User: Which surface does this nanobody cover on its target, the SpoIIAA-like protein from Methylomagnum ishizawai?

Target sequence: MWRVTYHSDNGVVEAVFGGELTPDELRTAVEATLEAARRHANFLVLADCLELRGGHSLFDLYALVDFLEASGIPPNFKEALLMPGAGREWFEGVEFWETACLNRGLAVRIFSDRAAALAWLLE

Starting nanobody: QVQLVESGGGLVQVGGSLRLSCVVSGSVSSLPLMGWYRQAPGKRREMVADIFEGDFTLYAGSVKGRFTISRDNAKKTSYLQMNNVKPEDTGVYYCRLRGRDDYWGQGTQVTVSS

Here is the predicted structure of the unmutated complex.
């Protein structure tokens, strides 16, 4: 399941991901996140992946990064990806997302600490 | 023009090893998704392995643990290390490059004999 919330106090769009998401569910969540960012004219995104377990392949993520790049992301876009500390094999998708986004010039970074993630987003 | 040229195919005994190479030539600025596919006689072409940017990999269940995909971006080359080969691994192996466009190599024959 997923949820998107805009935090008017700091201008951050928070997307929370939990359990397994199909490729279609994940795409819908990304679209909702971008819609919130456009609605509030604020492209600071916190993606909470602490409970994300999978439900999609690296190929699904590759296609989604292409979709994201084609959607017209502004240059001030920043996304902090919140994941558990210590590497876990199923979280490879989160690391792939960071790598694929960085290779396309998108400011995306992984954090294990929510406060550090927010500090980076608000710099 | 972008071209993909496979090499390293041939005859290999059951349980043996073989290494395939695919060299990408032409005007290509990046190699975001390289893969290996195979086609056995009378069967559809199937995915064997993919390697993504950042060297993340995906394998068909039938080859996982036996085959390893890798690449050398400086040489624009993808490799498929085939270990502990089985008769069902016999087929024509194709290199694929996906990105803005989709490119295929000509294929290289692998024949597993007992």
């Amino acid at each position: 399941m997923w949820r998107v919330t805009y935090h008017s106090d700091n201008g951050v769009v928070e997307a929370v991901f939990g359990g397994e998401l199909t490729p279609d569910e994940l795409r819908t969540a990304v679209e909702a996140t971008l819609e919130a960012a456009r609605r509030h004219a604020n492209f600071l995104v916190l993606a909470d992946c602490l409970e994300l377990r999978g439900g999609h392949s690296l190929f699904d993520l590759y296609a989604l990064v292409d979709f994201l790049e084609a959607s017209g992301i502004p240059p001030n876009f920043k996304e902090a990806l919140l994941m558990p500390g210590a590497g876990r094999e199923w979280f490879e998708g989160v690391e792939f997302w960071e790598t694929a986004c960085l290779n396309r010039g998108l400011a995306v970074r992984i954090f294990s600490d929510r406060a550090a993630a927010l500090a980076w987003l608000l710099e | 023009q972008v071209q993909l040229v496979e090499s390293g195919g041939g005859l290999v005994q059951v349980g043996g090893s073989l290494r395939l190479s695919c060299v990408v030539s032409g005007s290509v600025s990046s190699l975001p998704l390289m893969g290996w596919y195979r086609q056995a006689p009378g069967k559809r072409r199937e995915m064997v392995a993919d390697i993504f940017e950042g060297d993340f990999t995906l394998y068909a269940g039938s080859v996982k643990g036996r085959f390893t995909i890798s690449r050398d971006n400086a040489k624009k080359t993808s490799y498929l290390q085939m270990n502990n080969v089985k008769p069902e691994d016999t087929g024509v192996y194709y290199c694929r490059l996906r990105g803005r466009d989709d490119y295929w190599g000509q294929g290289t024959q692998v024949t597993v004999s007992s």

Reply: The surface in question is a largely helical patch mixing hydrophobic and polar side chains, though the starting nanobody cannot be placed on it reliably. Every structure and outcome here is computed, with nothing measured in a lab. Numbering is sequential along each chain. Each candidate is compared with the parent, the best design so far.

User: What does E53P do in the binder's CDR2?

Reply: It is predicted to bind worse. Proline removes a negative charge and restricts the backbone, but neither version has a dependable pose, so contacts cannot explain the result.

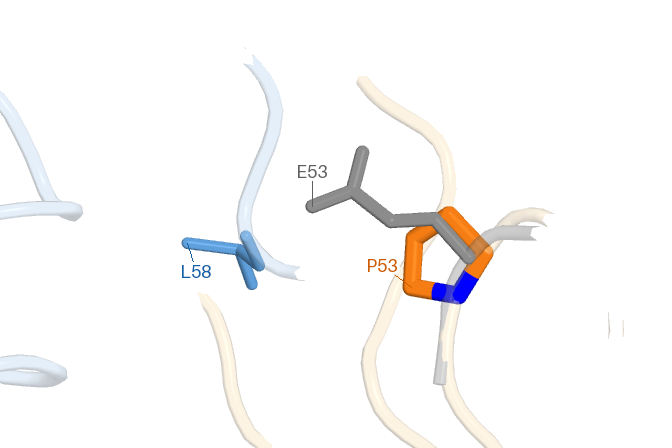
E53P near target L58, with the parent laid onto the new pose, the old side chain gray, the new one orange and target residues blue. Each close-up shows one of several predicted models, with close polar atoms joined by dashes; some don't hold up in repeat predictions, and the text doesn't count them.

User: And F56L, in the same loop?

Reply: That is a predicted loss. Leucine keeps the position hydrophobic while giving up the aromatic ring, and the binder's placement stays uncertain.

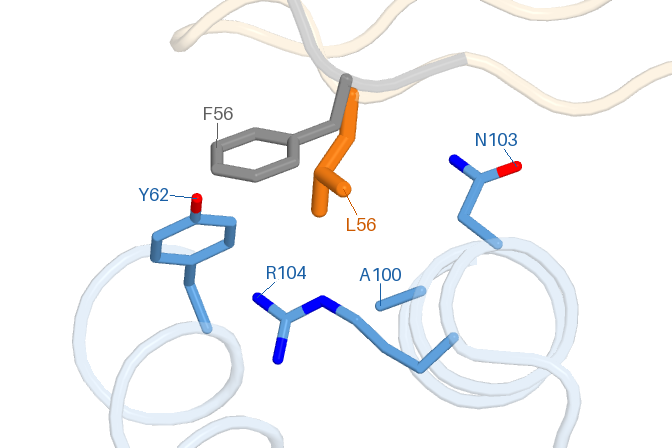
F56L, overlaid on the new pose, with target Y62, A100, N103 and R104.

User: How about G54R+G99A, in CDR2 and CDR3?

Reply: Predicted binding is weaker. Both loops lose a flexible glycine, and CDR2 gains a positive charge. No reliable pose emerges, and the two effects cannot be separated.

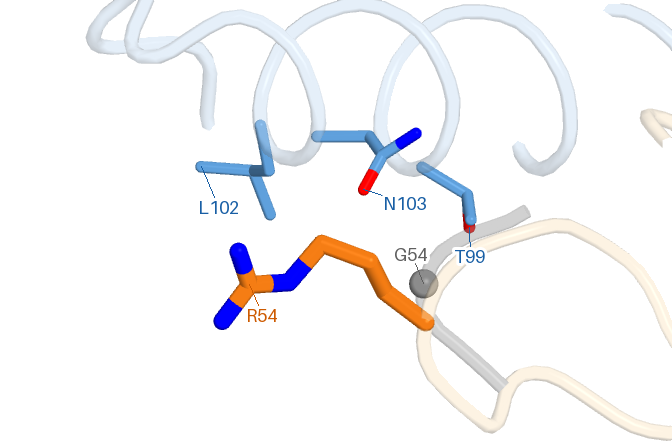
G54R, overlaid on the new pose, with target T99, L102 and N103.

User: What about L33M+F56P?

Reply: The pair is predicted to bind more weakly. CDR1 gets a more flexible hydrophobic side chain and CDR2 a rigid proline, with no trustworthy contacts to interpret.

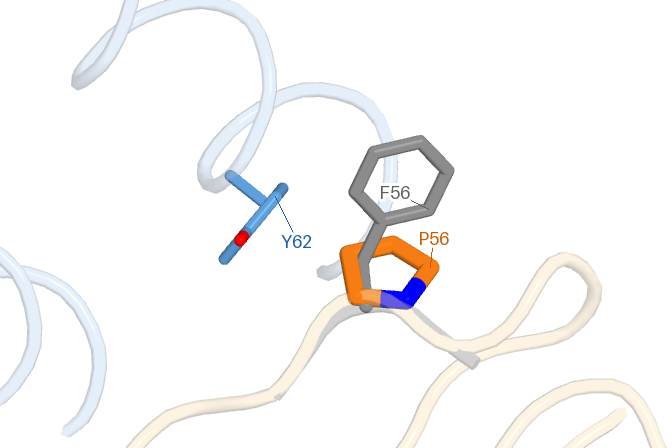
F56P, overlaid on the new pose, with target Y62.

User: What happens with F52M?

Reply: It gives a predicted loss. A pliable chain replaces a flat ring in CDR2, but the unsettled pose leaves the cause open.

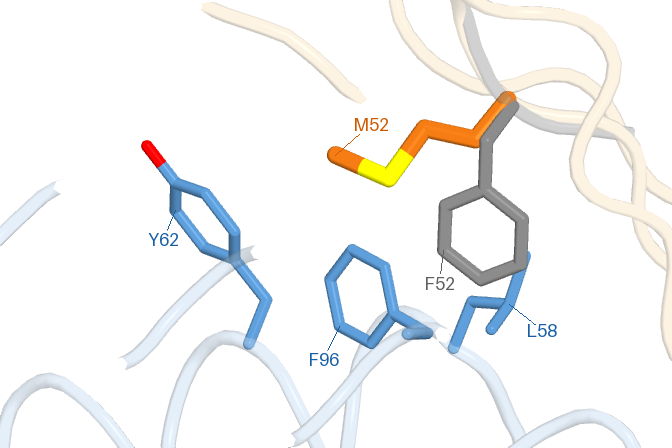
F52M, overlaid on the new pose, with target L58, Y62 and F96.

User: And R98D, in CDR3?

Reply: This candidate is predicted to bind worse. The charge flips from positive to negative, and the binder still has no definite position.

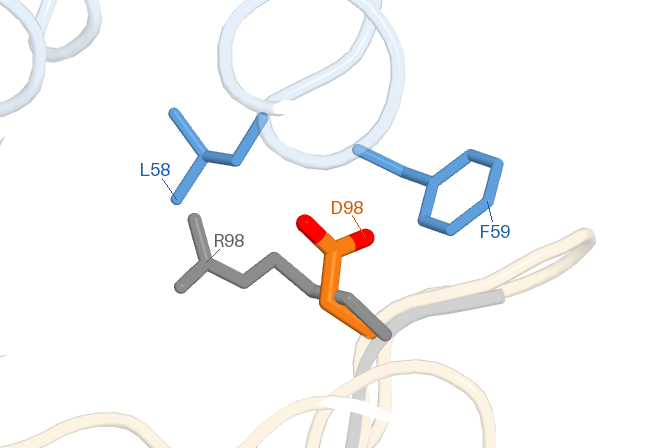
R98D, overlaid on the new pose, with target L58 and F59.

User: How does E53F+G54M fare?

Reply: Predicted binding weakens. Adding hydrophobic bulk at these neighbouring CDR2 positions does not produce a convincing pose.

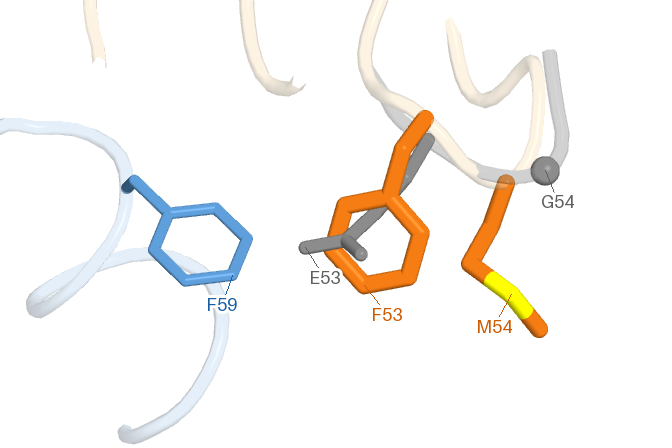
E53F+G54M, overlaid on the new pose, with target F59.

User: What about F56M+R98S?

Reply: Together they are a predicted loss. CDR2 gives up a ring and CDR3 a long charged side chain, with the docking too uncertain to say which matters.

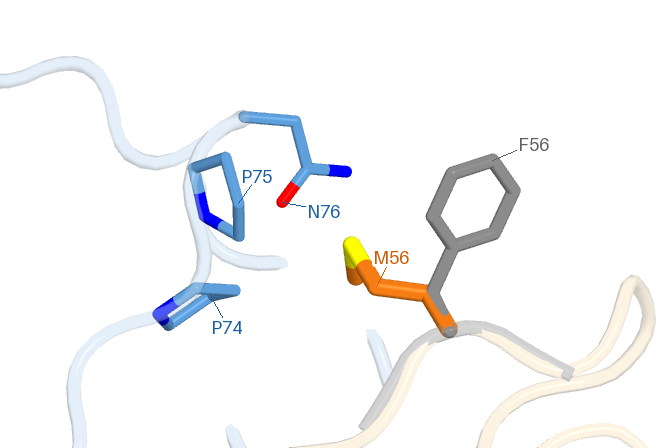
F56M, overlaid on the new pose, with target P74, P75 and N76.

User: And P32T+F56P?

Reply: It is predicted to bind more weakly. One proline leaves CDR1 and another enters CDR2, changing the backbone's freedom in both, but the placement remains unresolved.

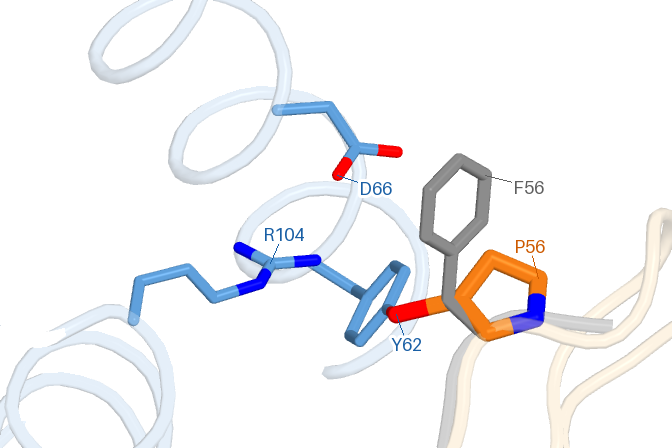
F56P, overlaid on the new pose, with target Y62, D66 and R104.

User: What does F56H do?

Reply: Predicted binding is again weaker, so the starting design remains the parent. Histidine offers a smaller, more polar ring, and there are no dependable contacts to show why it loses.

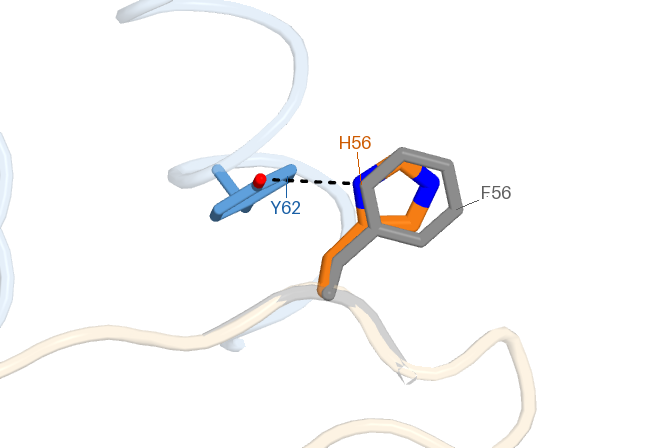
F56H, overlaid on the new pose, with target Y62.

User: What about L33V, in CDR1?

Reply: It is predicted to bind far more tightly and becomes the parent. The binder now settles into a defined pose, with its V33 resting against target Y62. Valine is shorter than leucine and branches nearer the backbone, which may let the loop sit snugly beside that aromatic ring. This is an inference, since there is no reliable leucine pose for comparison.

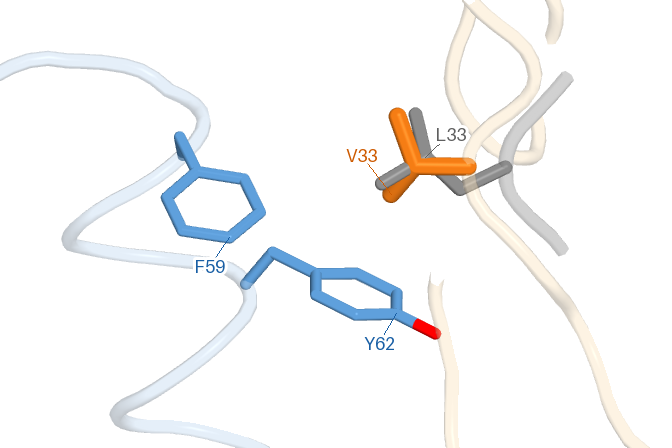
L33V with target F59 and Y62.

User: On that parent, how does L58G+R98L fare?

Reply: It is a predicted gain, and both edits are carried forward. In CDR2, binder L58 lay against the target's own L58, which glycine only grazes. In CDR3, binder R98 met target F59, while leucine reaches both F59 and Y62. An uncharged, hydrophobic side chain plausibly suits those rings.

The pose also moves. Binder P32 comes against target Y62, and binder V33 adds target L58 and F59. Binder L31 loses its backbone hydrogen bond to target Y62 and its contact with N103, while binder F52 leaves target L58. Neither edit can be credited alone.

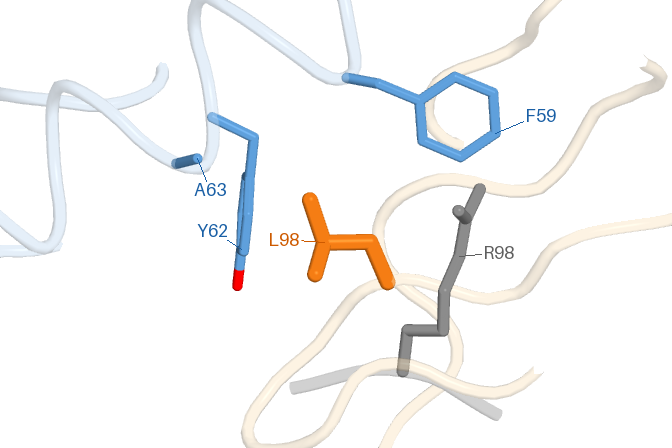
R98L with target F59, Y62 and A63.

User: What happens with V33I+F56M?

Reply: The modelled interface deteriorates sharply. Binder I33 keeps valine's contacts with target L58, F59 and Y62 and adds F96. Binder F56 spanned target L58, E95, F96 and T99, whereas methionine retains only E95 and F96, and binder F52 picks up T99. Losing the broad ring may be costly, or the larger isoleucine may crowd its site. The pair cannot distinguish these explanations, and both edits are dropped.

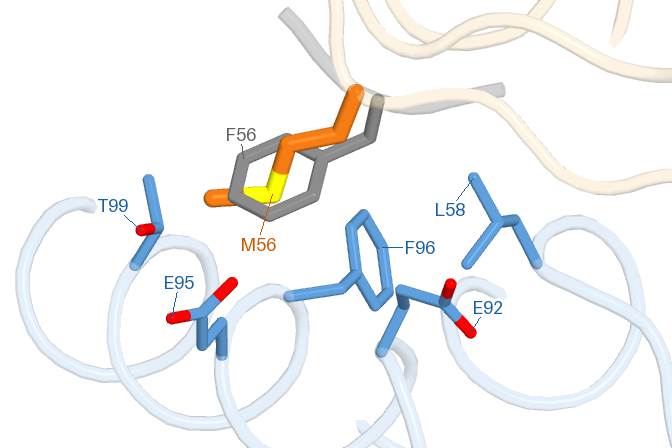
F56M with target L58, E92, E95, F96 and T99.

User: And I51L+R96W?

Reply: This candidate is predicted to bind worse, so the parent stays. In CDR2, binder I51 brushed target L58, and leucine makes no consistent contact. In CDR3, tryptophan lies against target F59, as binder R96 did.

The pose shifts, restoring binder L31's hydrogen bond to target Y62 and contact with N103, along with binder F52's contact with target L58. However, binder P32 leaves target Y62, binder V33 leaves target L58, and framework Y37 leaves target F59. That trade may explain the loss, though either edit could cause it.

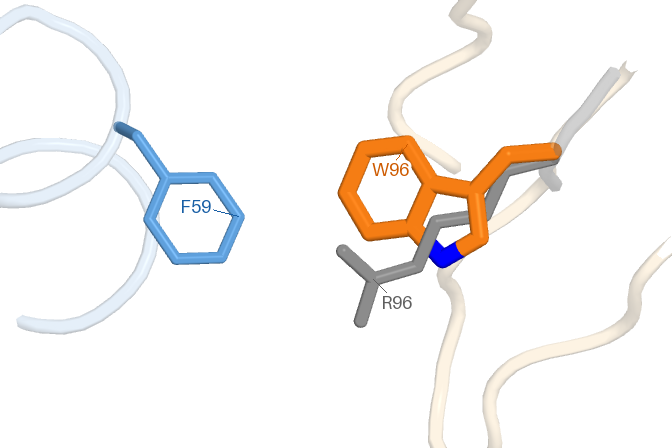
R96W, overlaid on the new pose, with target F59.

User: What does G35A do in CDR1?

Reply: Predicted binding is weaker, and glycine is kept. Binder G35 lightly touches target F59, while alanine has no stable target contact. The pose shifts with the same gains and losses as in the previous candidate. Even a methyl group may take up room that the target's ring needs to nestle against the binder.

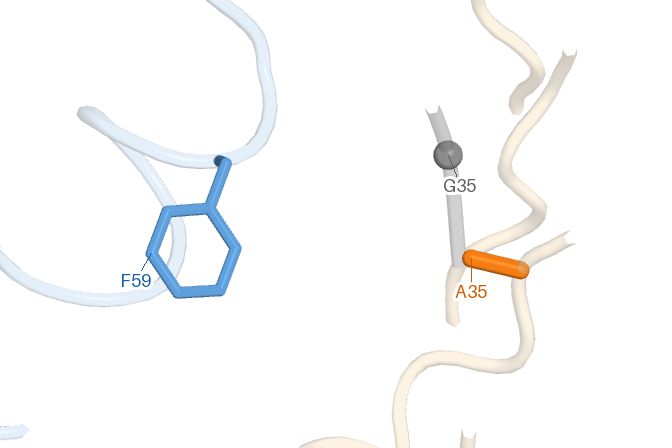
G35A with target F59.

User: And F52L?

Reply: It brings a large predicted loss and is discarded. Binder F52 sits against target Y62 and F96, and with leucine the model can no longer place the binder reliably. A flat aromatic face probably bridges those rings in a way an aliphatic chain cannot. That fits the earlier predicted loss with methionine, although that comparison lacked a firm pose.

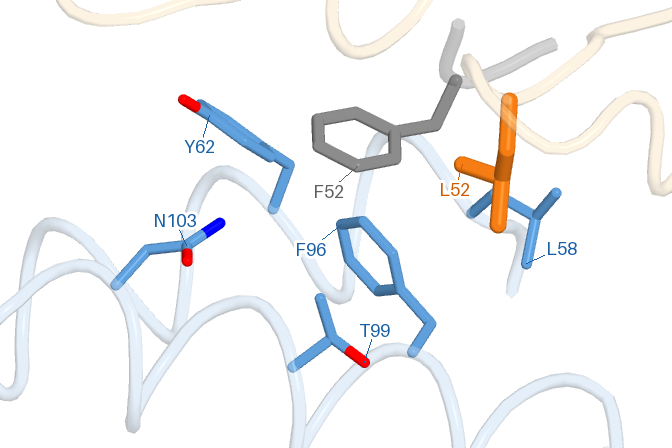
F52L with target L58, Y62, F96, T99 and N103.

User: Which design comes out best?

Reply: The one carrying L33V+L58G+R98L. It is predicted to bind far better than the start, with moderate confidence in its interface.

Final nanobody: QVQLVESGGGLVQVGGSLRLSCVVSGSVSSLPVMGWYRQAPGKRREMVADIFEGDFTGYAGSVKGRFTISRDNAKKTSYLQMNNVKPEDTGVYYCRLLGRDDYWGQGTQVTVSS

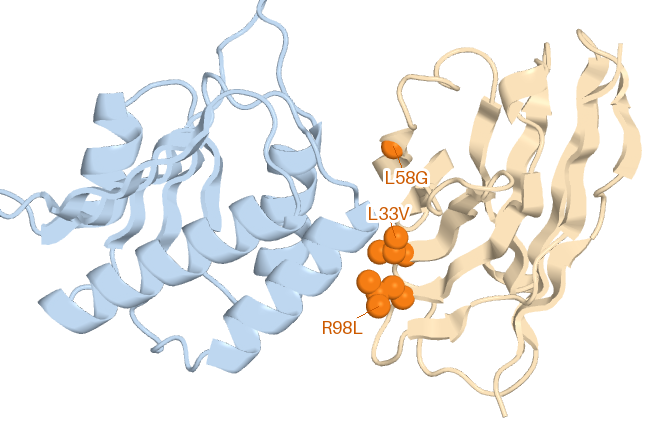
The whole final complex, with the target pale blue, the binder pale orange and side chains that differ from the start as orange spheres.

User: What does this target want from a binder?

Reply: The predictions favor close, hydrophobic coverage of target L58, F59, Y62 and F96. On the binder, that means a compact valine at 33, meeting the first three, and phenylalanines at 52 and 56, both reaching F96. Leucine at 98 is favored together with glycine at 58.

In support, binder P32 meets target Y62, binder Y37 and R96 meet target F59, and framework M47 meets target S57. Binder D50 supplies a polar anchor, hydrogen bonding to the backbone of target L58 and F59, though no edit tests it.

The predictions argue against removing the ring at binder position 52 or adding bulk at G35. They also disfavor replacing binder F56: every candidate that does so loses, although only comparisons with uncertain poses isolate that position.